User: The target is ribonuclease K6 from Saimiri sciureus: IPKHLTKARWFEIQHIRPSPLQCNRAMNGINNYTQHCKPQNTFLHDSFQNVAAVCDLLSITCKNGYHNCHQSLKPVNMTDCRLTSGSYPQCRYSTAAQYKLFIIACEPPQKSDPPYNLVPVHLDSIL

The starting antibody Fv, with heavy (HC) and light (LC) chains each numbered sequentially, is: VH: QVQLVQSGAEVKKPGASVKVSCKAFGYTFTKHEMHWVRQAPGQGLEWVGWINGNNGETNYAQKFQGRVTMTRDTSISTAYMELSRLRSDDTAVYYCARESRGPYEIDIWGQGTMVTVSS VL: DIQMTQSPSSVSASVGDRVTIACRASESIDRFLNWYQQRPGKAPQLLIYAADHLHSGVPSRFSGSGSGTDFTLTINSLQPEDFATYYCQQFGKTTRTFGGGTKLEIK

A model of the two together, with the target as the first chain:
Amino acid sequence: IPKHLTKARWFEIQHIRPSPLQCNRAMNGINNYTQHCKPQNTFLHDSFQNVAAVCDLLSITCKNGYHNCHQSLKPVNMTDCRLTSGSYPQCRYSTAAQYKLFIIACEPPQKSDPPYNLVPVHLDSIL
Amino acid sequence: QVQLVQSGAEVKKPGASVKVSCKAFGYTFTKHEMHWVRQAPGQGLEWVGWINGNNGETNYAQKFQGRVTMTRDTSISTAYMELSRLRSDDTAVYYCARESRGPYEIDIWGQGTMVTVSS
Amino acid sequence: DIQMTQSPSSVSASVGDRVTIACRASESIDRFLNWYQQRPGKAPQLLIYAADHLHSGVPSRFSGSGSGTDFTLTINSLQPEDFATYYCQQFGKTTRTFGGGTKLEIK
């Protein structure tokens, strides 16, 4: 996680884009923080507030064995970005639209996060 | 009014089984996990396991694997814990307790059910 | 299962004292730790969640800190109503584990 970002803010930067996008441009915002080409990334086309509301649903087990994951009730539009060529800073991605369910990990908010009961911190999977 | 009401005290002999019930009131049972926690007289809290109120998925403490079975009946908002092959050191008060939907704390406790195992 | 080691097992202190209770996890549990207070004859009640978040209605003299494996509950200016047993509880994996408890006795 980049310095001075909360887990929730980093989740938002990586995974929340309300409008459809082109991956080559959108991935710059992530790759500039990490100084490398992220191999794969999914952007959810919804608001942070709507995605965070999924944290209010019953918890399920995450891939990593923690039990702080939550599955969306309805599919959302999303974009799958996959690295096809290049090296940082010239990362080239394929762009694929999808309409799927998602699973997120949630945690209690940090001081600078929105004052929700829980905030999303990780995108666990797409279904 | 949110509350959990448990079945009454039980006296059992070693080797027997006990089944404790926990009926939920005042909330949507299927939106929460239900935990079972026991406390031997004068001792600390010991987690037994949880059951998902919606799909019935369970997870048990390693110590109780093979001896405990947790079930639920969503039509009557009731969770059950059955402990088999009882020993004298299973004597304890057994609590059911609801996990909140955030921030993952155990927030509502039943009144407890005393289970006494003696010859 | 993650082991939770709590110390001391008991402490005797006077009203107005500062008391510190420690809890150690056998593996990293990030901030996934709660603190509970249990008064004699009562069910436990939540004090602190996620290591350092004060539960609603809990007096500000209670505070929590720590992450990873080492956690601390602090009670500043101990009051008579604080006589109770305190438990840490981890929720880092699918199982849950309570610490052994710390009995706080007020002189």

Advisor: All structures and binding effects here are predicted from computer models rather than measured.

User: The first variant is LC D30R/A50W. LC D30 forms a salt bridge with target K7 but lies near the acidic E107, and LC A50 rests on target P108. Does this pair give stronger binding than the start?

Advisor: Yes, stronger binding is predicted, making this the current lead. LC R30 lies against target Y66 and LC W50 covers target E107 and P108, though LC R31 loses its bonds to those two. Relieved repulsion and a broad aromatic surface may both help.

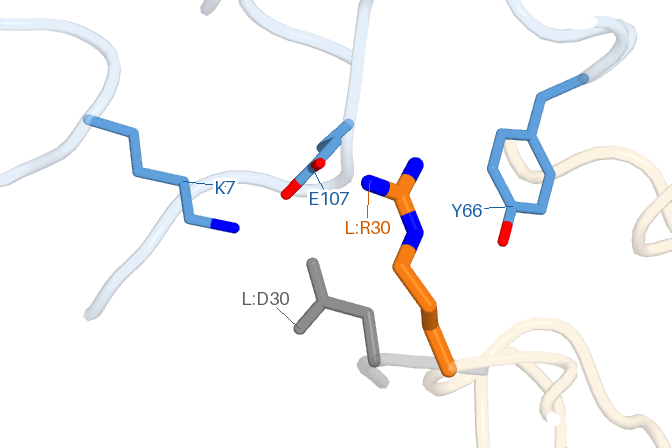
LC D30R near target K7, Y66 and E107, with the old side chain gray, the new one orange and target residues blue. In every panel, a dashed line is a polar contact in that particular model; the text follows the consensus of the predictions, so the two can differ.

User: HC Y104 touches target S59, N68, H70 and L118, hydrogen bonding to H70 and the N68 backbone. LC W50 covers target E107 and P108. Say whether HC Y104F/LC W50A raises binding.

Advisor: It doesn't; it lowers predicted binding sharply. The binder cannot be placed reliably, so contacts cannot show which edit is responsible.

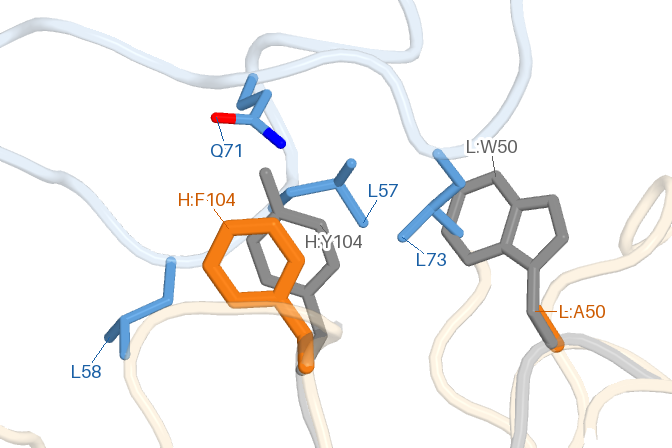
HC Y104F/LC W50A, with the old binder overlaid on the new pose, near target L57, L58, Q71 and L73.

User: HC E99 grazes target S59, and HC G102 grazes target N117 and L118. How would HC E99A/G102S change engagement?

Advisor: Predicted engagement is essentially unchanged, so the lead stays. HC A99 makes no lasting contact, while HC S102 settles against target N117 and L118. Losses elsewhere, including HC W50 against target H67, may offset that gain.

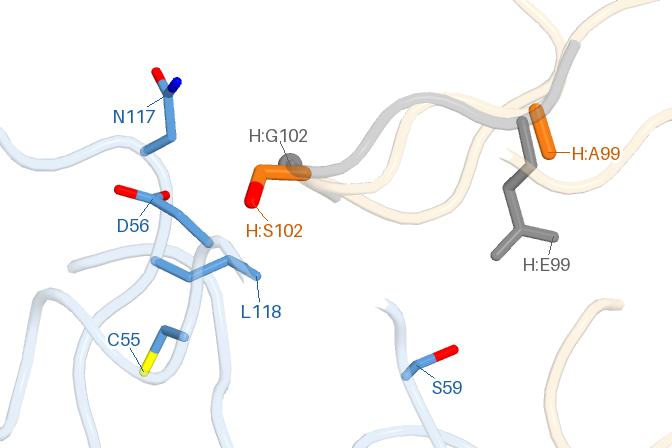
HC E99A/G102S with target C55, D56, S59, N117 and L118.

User: HC Y104 bonds to target N68 and H70, while LC G92 skims target G65, Y66 and H67. With HC Y104S/LC G92V, would the complex be more or less stable?

Advisor: More stable in the prediction, and both edits join the lead. HC S104 hydrogen bonds to target S59, and the HC G102 backbone to target L57 and S59. LC V92 presses on target Y66 and pairs backbones with H67. These contacts plausibly make up for the lost ring, though neither edit is isolated.

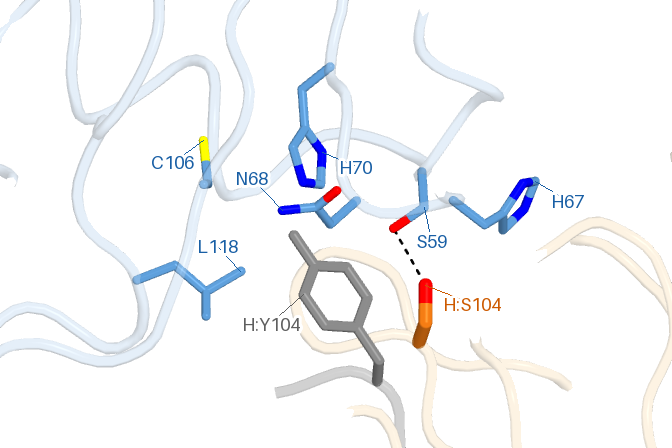
HC Y104S with target S59, H67, N68, H70, C106 and L118.

User: HC S104 now bonds to target S59. Does HC S104Y give stronger binding than the current lead?

Advisor: No; predicted binding roughly matches it, and serine stays. Tyrosine regains target N68, H70 and L118, but the HC G102 backbone bonds disappear. The two arrangements seem equivalent, which points to LC G92V as the source of the previous gain.

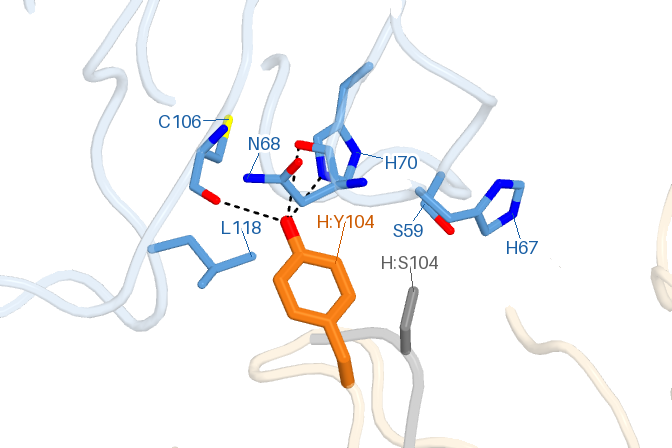
HC S104Y with target S59, H67, N68, H70, C106 and L118.

User: LC H53 rests on target P108. Say whether LC H53R raises binding.

Advisor: It does in the model, and this becomes the current lead. LC R53 keeps target P108 and hydrogen bonds to the P109 backbone, while LC Y49 gains a bond to target N117. A flexible side chain may fit these prolines better than histidine's ring; the new bonds need not be the cause.

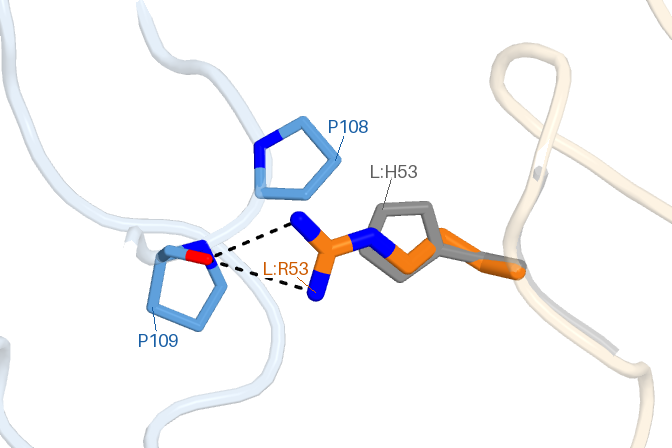
LC H53R with target P108 and P109.

User: HC R101 lies along target L57 and L58, and HC S104 bonds to target S59. How would HC R101P/S104Y change engagement?

Advisor: It leaves modelled engagement about the same, and neither edit is kept. HC P101 only brushes the target, while HC Y104 again bonds to target N68 and H70. The loop apparently trades one set of contacts for another.

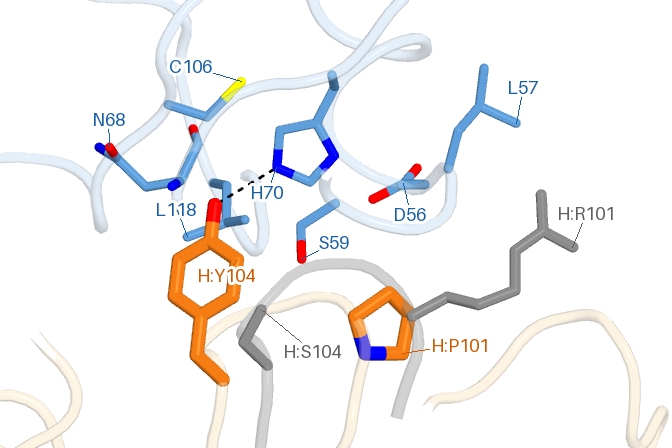
HC R101P/S104Y with target D56, L57, S59, N68, H70, C106 and L118.

User: LC R53 touches target P108 and bonds to P109. Would LC R53L make the complex more or less stable?

Advisor: About equally stable, as computed, so arginine stays. Leucine keeps the contact with target P108 without the hydrogen bond, suggesting that packing matters more here than charge or bonding.

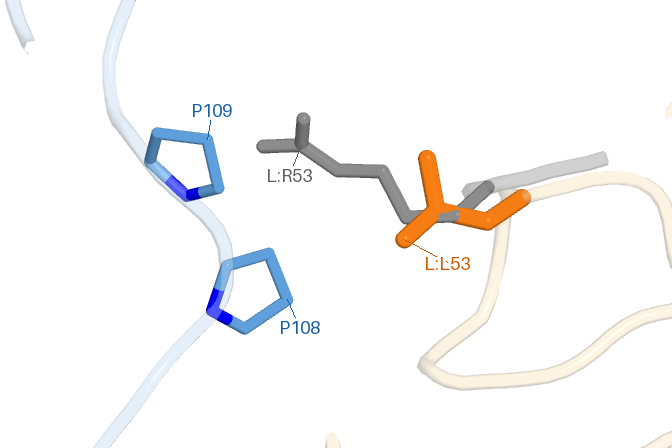
LC R53L with target P108 and P109.

User: LC W50 spans target N68, E107 and P108, and LC R53 meets target P108 and P109. Does LC W50A/R53H bind more strongly than the current lead?

Advisor: No, predicted binding weakens greatly. Both replacements touch only target P108, and LC V92 loses its backbone bond to target H67. Histidine undoes an earlier gain, and removing the large indole ring probably deepens the loss.

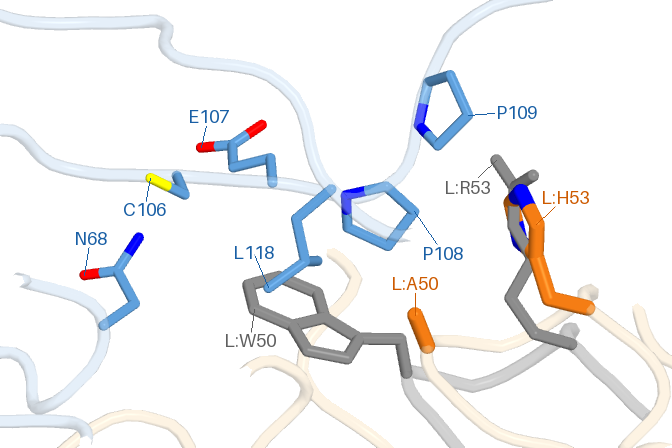
LC W50A/R53H with target N68, C106, E107, P108, P109 and L118.

User: Starting from those same contacts around target P108, say whether LC W50A/R53Y raises binding.

Advisor: It doesn't; expected binding falls steeply, and no trustworthy binding arrangement emerges. Every variant removing LC W50 has fared far worse, which implicates the tryptophan, although it never changes alone.

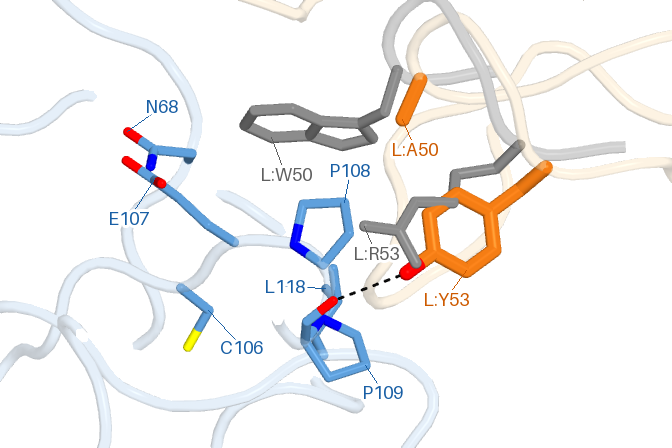
LC W50A/R53Y with target N68, C106, E107, P108, P109 and L118.

User: HC E99 lightly touches target S59 and H67, as LC T94 does target T61 and H67. How would HC E99H/LC T94W change engagement?

Advisor: It weakens predicted engagement. Neither ring makes more than glancing contact, and HC R101 and HC G102 lose their hold on target L57. The added bulk may shift the loops without gaining useful packing.

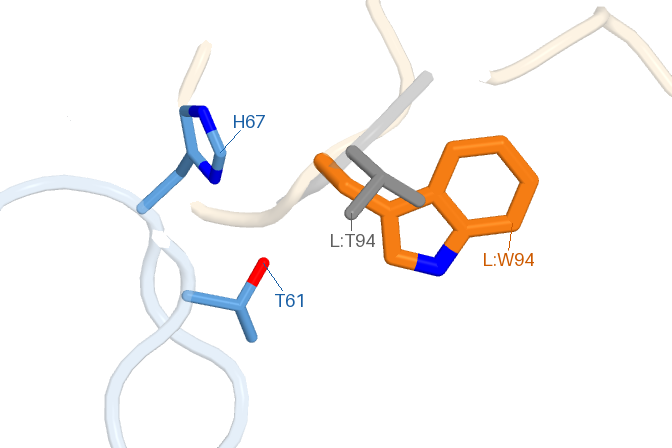
LC T94W with target T61 and H67.

User: HC P103 sits against target L118, and HC E99 skims target S59 and H67. With HC E99Q/P103S, would the complex be more or less stable?

Advisor: Less stable, by prediction. HC Q99 hydrogen bonds to target S59 and HC S103 retains target L118, but contacts with target L57 are lost. Giving up proline's rigidity or glutamate's charge could be responsible.

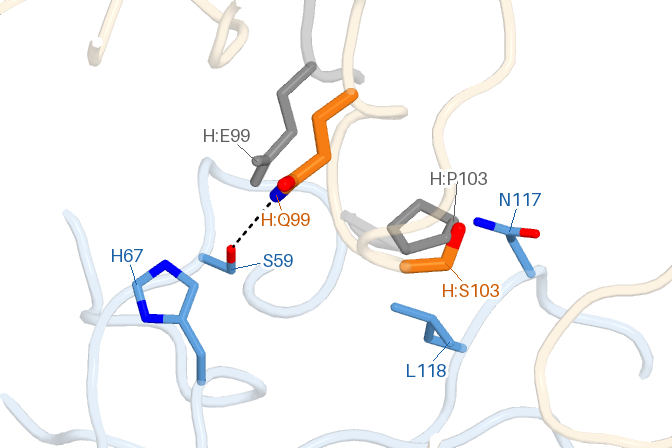
HC E99Q/P103S with target S59, H67, N117 and L118.

User: LC K93 lies against target G65 and Y66, and HC E99 has the same faint contacts. Does HC E99H/LC K93H bind more strongly than the current lead?

Advisor: No, modelled binding weakens. LC H93 keeps both contacts and adds a hydrogen bond to the target G65 backbone, while HC H99 grazes target S59. Contacts with target L57 vanish again, but neutral variants lose them too, so the cause is unclear.

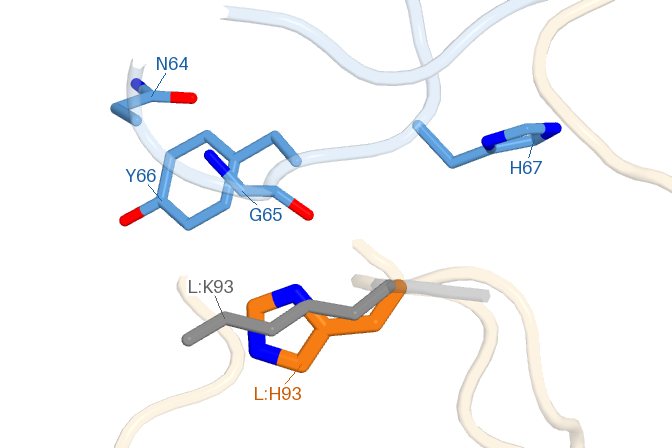
LC K93H with target N64, G65, Y66 and H67.

User: LC T95 has no consistent contact with the target. Say whether LC T95P raises binding.

Advisor: It doesn't; it lowers predicted binding. Proline makes no lasting contact either, so direct contacts don't explain this. It may reshape its loop, since interactions shift elsewhere, including loss of the LC Y49 bond to target N117.

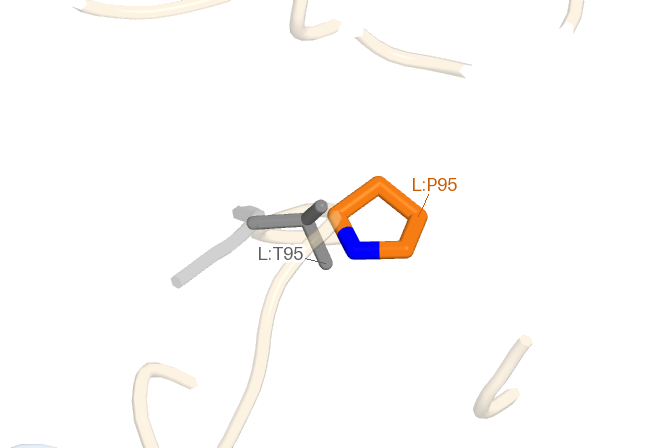
LC T95P, with no target residue close enough to draw.

User: Which design is best overall?

Advisor: The one carrying HC Y104S and LC D30R/A50W/H53R/G92V. It is predicted to bind far better than the start, with moderate confidence in its interface: VH: QVQLVQSGAEVKKPGASVKVSCKAFGYTFTKHEMHWVRQAPGQGLEWVGWINGNNGETNYAQKFQGRVTMTRDTSISTAYMELSRLRSDDTAVYYCARESRGPSEIDIWGQGTMVTVSS VL: DIQMTQSPSSVSASVGDRVTIACRASESIRRFLNWYQQRPGKAPQLLIYWADRLHSGVPSRFSGSGSGTDFTLTINSLQPEDFATYYCQQFVKTTRTFGGGTKLEIK

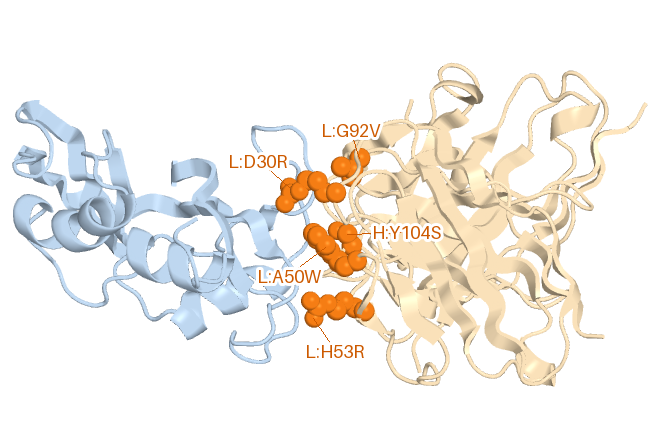
The final complex, with the target pale blue, the binder pale orange and side chains that differ from the start as orange spheres.

User: What does this target want from a binder?

Advisor: The predictions favor a large aromatic, LC W50, over target N68, E107 and P108, with arginine or leucine at LC 53 against target P108. They also favor a small hydrophobic residue, LC V92, beside target Y66 and H67. LC R30 forms a salt bridge with target E107 in the final model, though its benefit is never isolated. HC 104 accepts either serine bonding to target S59 or tyrosine reaching target N68 and H70.

They disfavor histidine at LC 53, proline at LC 95 and, most strongly, combinations shrinking LC W50 to alanine. Histidine or glutamine at HC 99 also fares worse, although the accompanying LC T94W, LC K93H or HC P103S may bear the blame.